Designing a minibinder against Borrelia Vsp

The target is Vsp, a surface protein of Borrelia bacteria, and the sequence used may cover just one domain.

Target: MEFLGKVKEVHTLVKLVDELAKAIGKKIDANGSLAAEVGQNGSLIAGVYSVILAVNTKLKGLETTDNISDKLKREIVAVETEGKTFFDKLKSGNVELGKKDASDDDTKKAIDRIGKKDGDKGVAELIKLNTAIDALLKLAIDAIEASIGELTVKSAVSNN

The site is mostly helical, mixing hydrophobic, small and charged residues, with short strands and a loop alongside. The binder has 93 residues and meets it with helices 1 and 3.

Starting design: DEEDLIKLFQEFLKKFIDNIPKLLPIKEDDDDDEDSKEEIKKELKNMKEDFEDFKDENKEEFKEYEDDDEVKILYDSMFIIMQAVFKIIFDLQ

Computed backbone of the complex, before any changes:
Amino acid sequence: MEFLGKVKEVHTLVKLVDELAKAIGKKIDANGSLAAEVGQNGSLIAGVYSVILAVNTKLKGLETTDNISDKLKREIVAVETEGKTFFDKLKSGNVELGKKDASDDDTKKAIDRIGKKDGDKGVAELIKLNTAIDALLKLAIDAIEASIGELTVKSAVSNN
Amino acid sequence: DEEDLIKLFQEFLKKFIDNIPKLLPIKEDDDDDEDSKEEIKKELKNMKEDFEDFKDENKEEFKEYEDDDEVKILYDSMFIIMQAVFKIIFDLQ
């Protein structure tokens, strides 16, 4: 389904931030492995910023989906709100986060929702974004399953 | 100039990120299908080739601005994202 596939795409990109957070304080060595590089997180944060831009763009595309319930539309708006809130939080922290030598601690407070749950530079907003996209994905799956059940019971639904 | 290179790189990076979900299904859907694995390999190869082409097309500008912090940040962020994507693909196997 095109709609569910687009929701899954957004879900994938939001979860990618958790993988990116594992690179805090690290660099890619000549073998492609992660090696220590303390306090040089600007490129990592720029990568996260770019991923969230793509998330927000894809979410705006979801609003124009035909034949979705008002409940789904409200959930899409909720995810958009959390995506924008996280993006704006990172942007507001530009002094600490928008430089090549962004510290490990500031970066953890911004994007490491698993290891720094009380982070005040983006993590709180990222947690809400993750919760919202999980809820949207579940709701999208439930809606598809309900539609399949109706088609099975109401053989006249597709009589176009 | 530097601003033009940054804009071109930002556009390339956006296209790269937009295509990442084609490679990373969130849940296993029974992806032992050989055709699905070949399609992922082709897409990954295409993304790598597109980046090499972008570097070649702009190699003089990259050389001229290689010490510029903004250009370097964008360049390095691409490698970090690629590494994260590869790790997900191979760790989920």

All structures and binding effects here are inferred by computation, not observed. Each variant makes replacements in the reference, the best binder so far, which is initially the starting design.

1. Binder I17, in helix 1, rests against target S50, V51 and A54. What does I17V do?

Prediction: The effect is negative, and the variant has no reliable placement on the target. Valine is one carbon shorter and may fill this shallow patch less well.

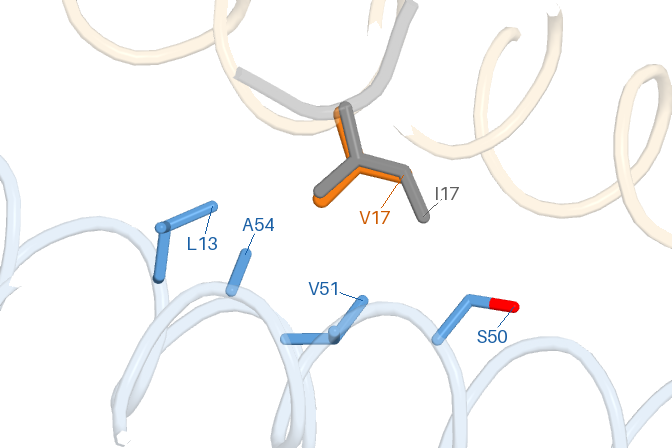
I17V beside target L13, S50, V51 and A54, with the old side chain gray, the new one orange and target residues blue. Dashes in these pictures mark polar contacts in a single prediction; the text follows the consensus of the predictions, so the two can differ.

2. Binder I80, in helix 3, lies against target I28, S43 and L44, while I17 covers the patch around target V51. How does I17M with I80L fare?

Prediction: It falls far behind, with no dependable binding arrangement. Both replacements stay hydrophobic, suggesting that shape matters, though either could be responsible.

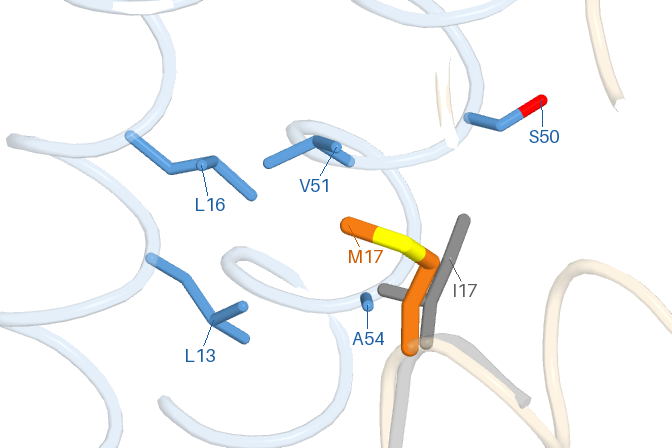
I17M, overlaid on the reference pose, near target L13, L16, S50, V51 and A54.

3. Binder D76, in helix 3, only grazes target S43. Does D76N change anything?

Prediction: The replacement is neutral and is not kept. Asparagine grazes S43 in the same way, so the charge seems to matter little here.

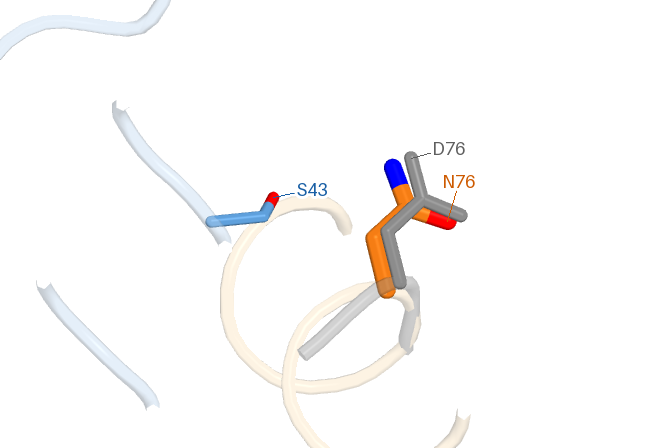
D76N beside target S43.

4. Binder K27, in helix 1, has no lasting target contact, and S77, in helix 3, sits against target A46. What follows from K27R with S77Q?

Prediction: Binding is expected to be much worse, and the complex is uncertain. Glutamine may crowd the space that serine occupies, but its effect cannot be separated from that of K27R.

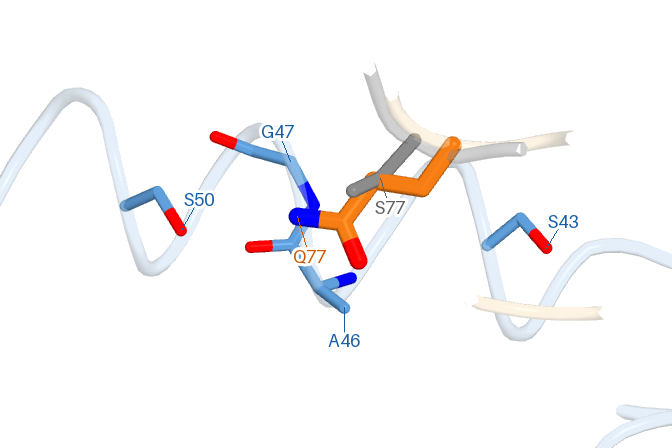
S77Q near target S43, A46, G47 and S50.

5. Binder I20, in helix 1, touches target L13. Binder I73, in helix 3, leans on target K100 and makes a backbone hydrogen bond with target S43. What is the effect of I20Y with I73L?

Prediction: It is strongly deleterious, leaving no trustworthy pose. Tyrosine's bulk or leucine's different branching could disturb the fit.

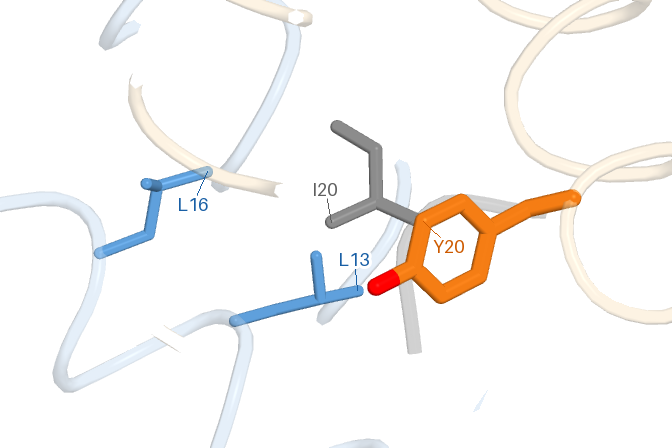
I20Y, overlaid on the reference pose, near target L13 and L16.

6. Binder D18, in helix 1, brushes target A54 and K58, and D76 brushes target S43. How does D18R with D76Y compare?

Prediction: The pair greatly impairs modelled binding, and no clear docking emerges. Arginine may repel target K58, or tyrosine may be too large where asparagine is tolerated.

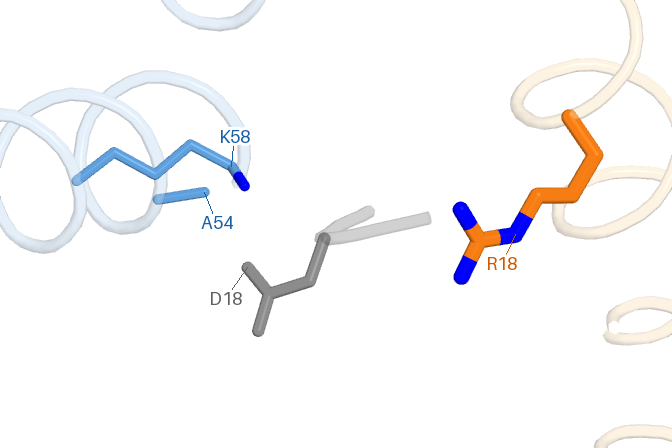
D18R, overlaid on the reference pose, near target A54 and K58.

7. Binder I20 makes a hydrophobic contact with target L13. What happens with I20N alone?

Prediction: The effect is strongly negative, with the binder's position unresolved. A polar amide probably suits the neighboring leucine poorly, and asparagine may also weaken the helix.

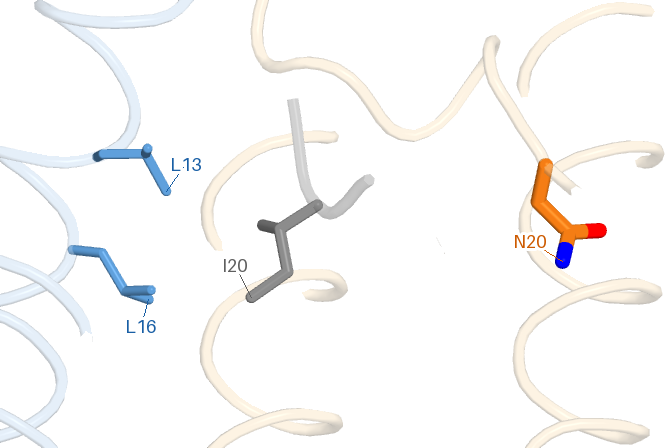
I20N, overlaid on the reference pose, near target L13 and L16.

8. Binder Q83, in helix 3, touches target I28 and G32 and hydrogen-bonds to the G32 backbone. Binder I73 meets target S43 and K100. Where does I73F with Q83M land?

Prediction: It comes out far behind and lacks a convincing pose. Methionine cannot reproduce glutamine's hydrogen bonding, and phenylalanine may crowd the target, so both are plausible causes.

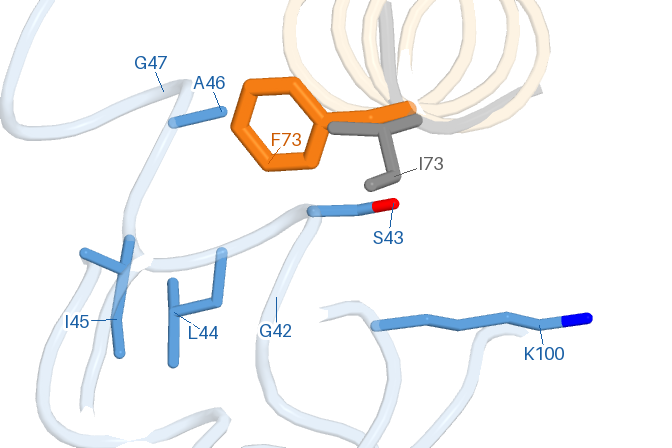
I73F, overlaid on the reference pose, near target G42 through G47 and K100.

9. Binder L13, in helix 1, lies on target S50, and binder S77 on target A46. What do L13I and S77R do together?

Prediction: They are highly deleterious, and the placement becomes unreliable. Arginine may be too long for this close approach, although isoleucine's altered shape could contribute.

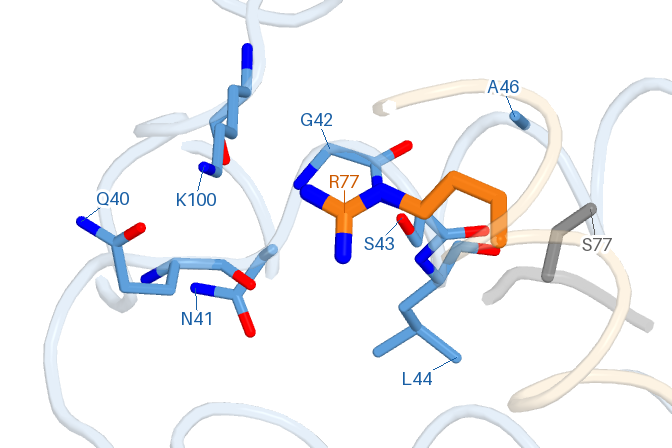
S77R, overlaid on the reference pose, near target Q40, G42, S43, A46 and K100.

10. Binder A84, in helix 3, sits against target L20. How does A84R fare?

Prediction: It is expected to bind worse, with no well-defined complex. A long, charged side chain probably fits poorly where a methyl group meets leucine.

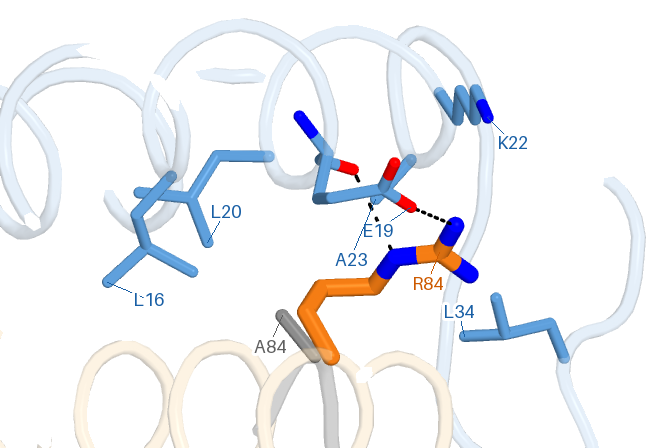
A84R near target L16, E19, L20, K22, A23 and L34.

11. Binder K87, in helix 3, lies close to the like charge of target K22. What does K87R do?

Prediction: The effect is strongly positive, and this variant becomes the reference. R87 lies along target E19, forms a salt bridge with it and hydrogen-bonds to its backbone. Binder K14 also gains contact with target T57. The charge is unchanged, so the benefit likely comes from arginine's reach and its broad, hydrogen-donating guanidinium group.

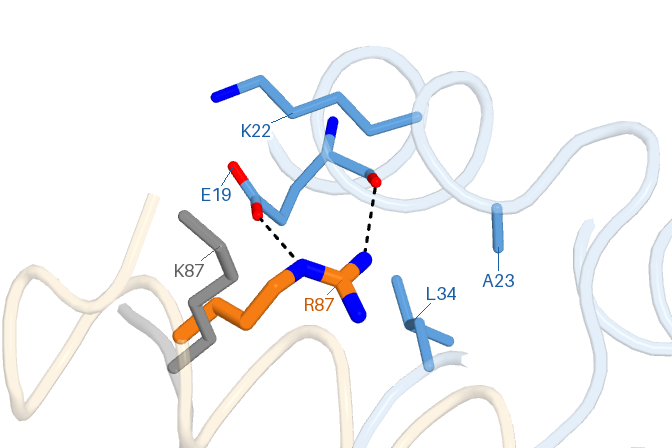
K87R near target E19, K22, A23 and L34.

12. Binder S77 rests on target A46. What is the effect of S77D alone?

Prediction: Modelled binding is severely impaired, and no pose can be trusted. Like glutamine and arginine, aspartate may exceed the available space, and burying its charge would add a cost.

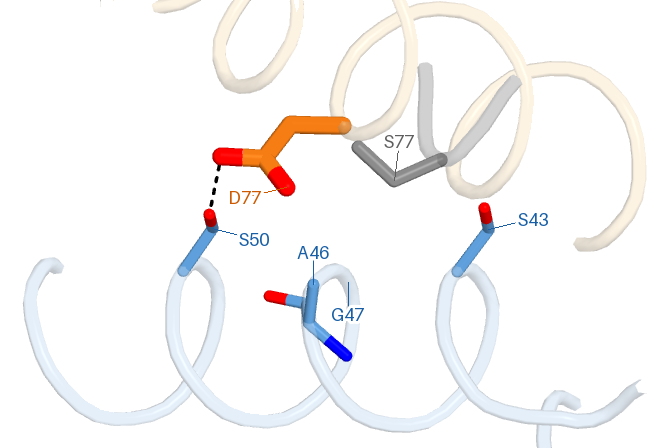
S77D near target S43, A46, G47 and S50.

13. Binder K55, in helix 2, makes no persistent contact with the target. Does K55V matter?

Prediction: The variant comes out behind. V55 also stays clear of the target, while binder I26 gains contact with target K8. These contacts do not explain the decline.

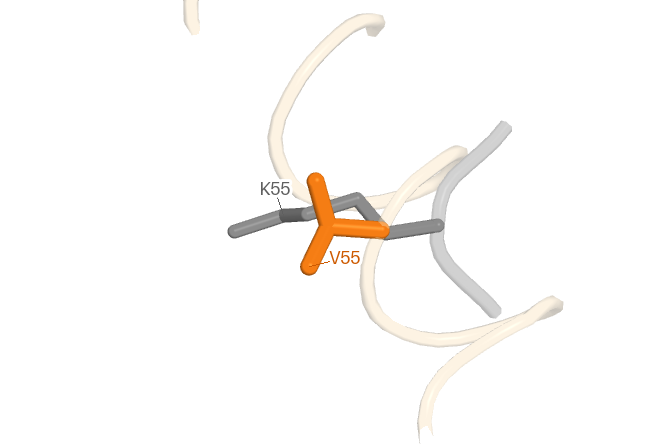
K55V, with no target residue near enough to draw.

14. Binder E28, in helix 1, has no regular target partner, while R87 holds target E19 through packing, a salt bridge and a hydrogen bond. What follows from E28Y with R87G?

Prediction: The variant is expected to bind much worse. Y28 merely skims target T12, G87 loses hold of the target, and binder K14 leaves target T57. Losing the E19 interactions is the likeliest cause, though it is not isolated.

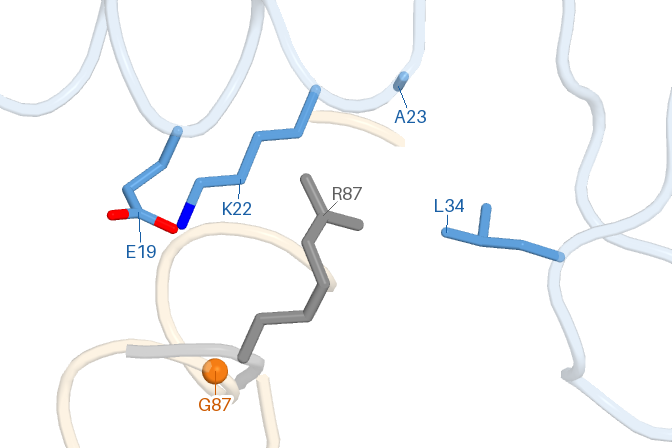
R87G near target E19, K22, A23 and L34.

15. Binder I81, in helix 3, covers target G47, and R87 pairs with target E19. How does I81V with R87E compare?

Prediction: It trails by a wide margin. V81 still covers G47, but E87 has no stable partner, and binder Q83 loses its hydrogen bond to target G32. Placing an acid near E19 probably hurts, although the smaller valine may share the blame.

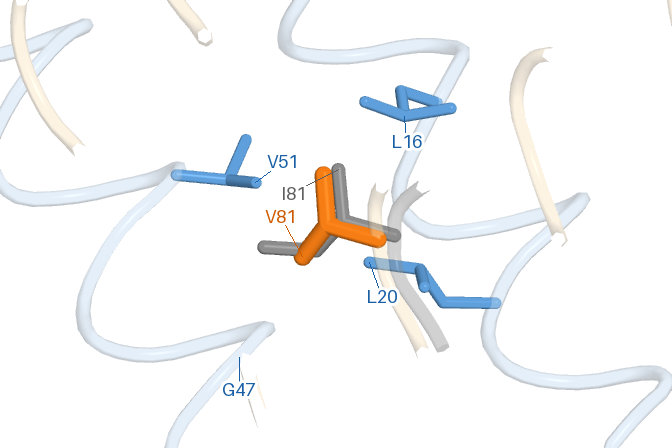
I81V near target L16, L20, G47 and V51.

16. In helix 3, binder F79 just reaches target I28, and I80 contacts target I28, S43 and L44. What do F79E and I80F do?

Prediction: The pair is beneficial, and both replacements enter the reference. E79 remains marginal, while F80 keeps the old partners and adds target A23, K26 and K27. Binder S77 gains a hydrogen bond to the target G47 backbone, and binder K14 leaves target T57. The ring plausibly fills the space between the target's helices and strand better, but neither replacement is tested alone.

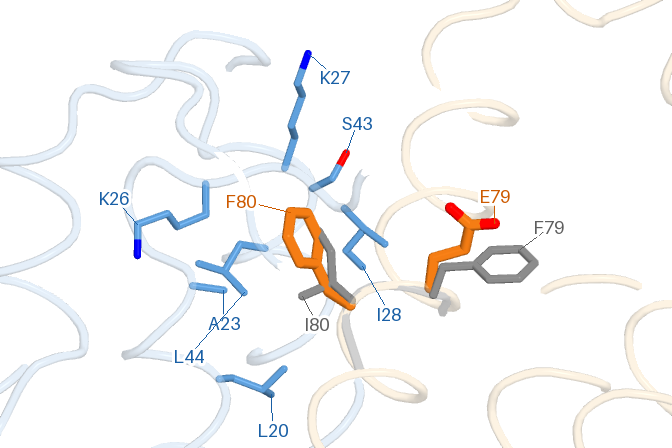
I80F and F79E near target A23, K26, K27, I28, S43 and L44.

17. In helix 1, binder P21 touches target E9 and L13, and P25 grazes target T12. What is the effect of P21A with P25V?

Prediction: Binding is expected to improve, and this variant becomes the reference. A21 keeps proline's partners, and V25 settles against target K8 and E9. Binder D29 forms a salt bridge with target K8. Binder D18 trades a backbone hydrogen bond with target K58 for a salt bridge, while approaching the like charge of target E9. Binder I20 leaves target L13, and S77 loses a hydrogen bond to the target S43 backbone. Removing the prolines, which interrupt helical hydrogen bonding, may let this segment settle better, though their separate effects are unknown.

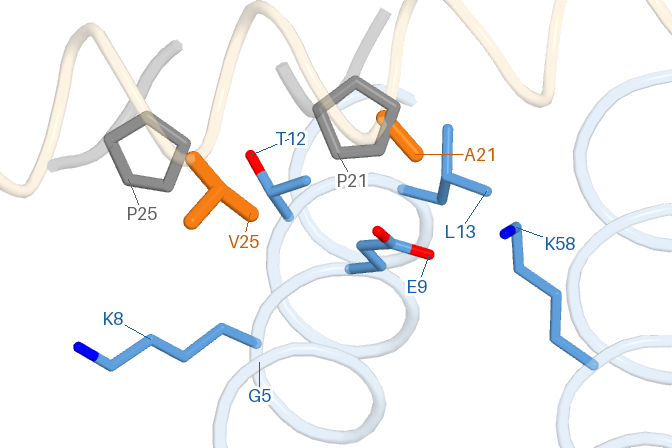
P21A and P25V near target K8, E9, T12, L13 and K58.

18. Binder I17 now contacts target L13 as well as S50, V51 and A54, and S77 still sits on target A46. How does I17V with S77L fare?

Prediction: The effect is strongly negative, with no credible pose. I17V is already unfavorable in the starting design, and leucine may add crowding at position 77.

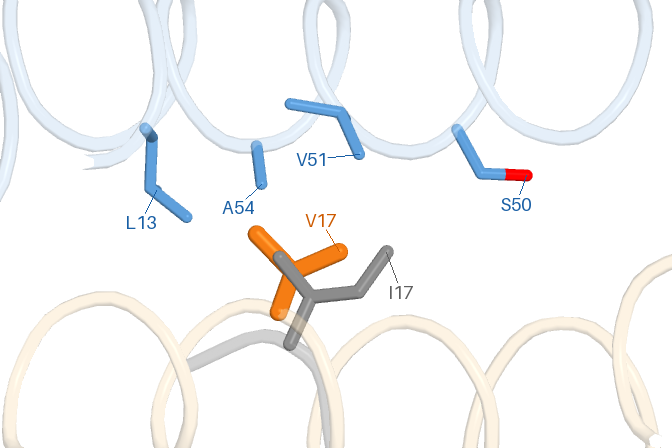
I17V, overlaid on the reference pose, near target L13, S50, V51 and A54.

The best design is variant 17, carrying P21A, P25V, F79E, I80F and K87R. It is predicted to bind far better than the starting design, with a confidently modelled interface.

Final design: DEEDLIKLFQEFLKKFIDNIAKLLVIKEDDDDDEDSKEEIKKELKNMKEDFEDFKDENKEEFKEYEDDDEVKILYDSMEFIMQAVFRIIFDLQ

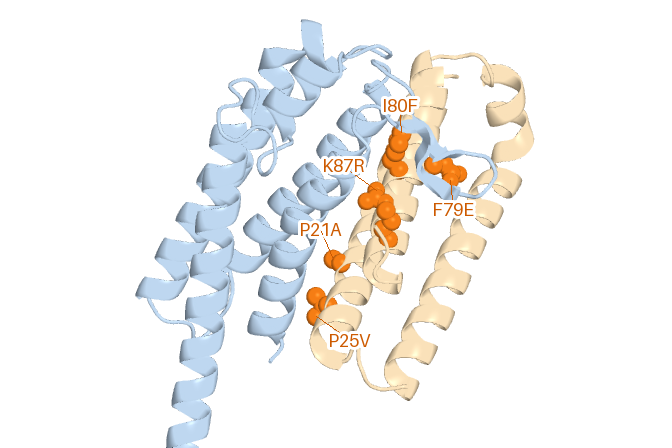
The final complex, with the target pale blue, the binder pale orange and side chains that differ from the start as orange spheres.

On binder helix 3, the predictions most clearly favor arginine at 87, paired with target E19. They also favor phenylalanine at 80, near target I28 and L44, at least alongside E79. Small residues suit 77 and 84, facing target A46 and L20. I73, I81 and the hydrogen-bonding Q83 are worth retaining, though they are only replaced in pairs.

On binder helix 1, the predictions favor isoleucine at 17 against the patch around target V51, isoleucine over asparagine at 20, and alanine and valine together in place of the prolines at 21 and 25. Binder acids D18 and D29, along with D69 in helix 3, complement target K58, K8 and K100, respectively.

The changes to avoid, by these predictions, are shortening I17, putting larger or charged side chains at 77 or 84, and placing glycine or an acid at 87. Even a position away from the target, such as binder K55, cannot be assumed free to change.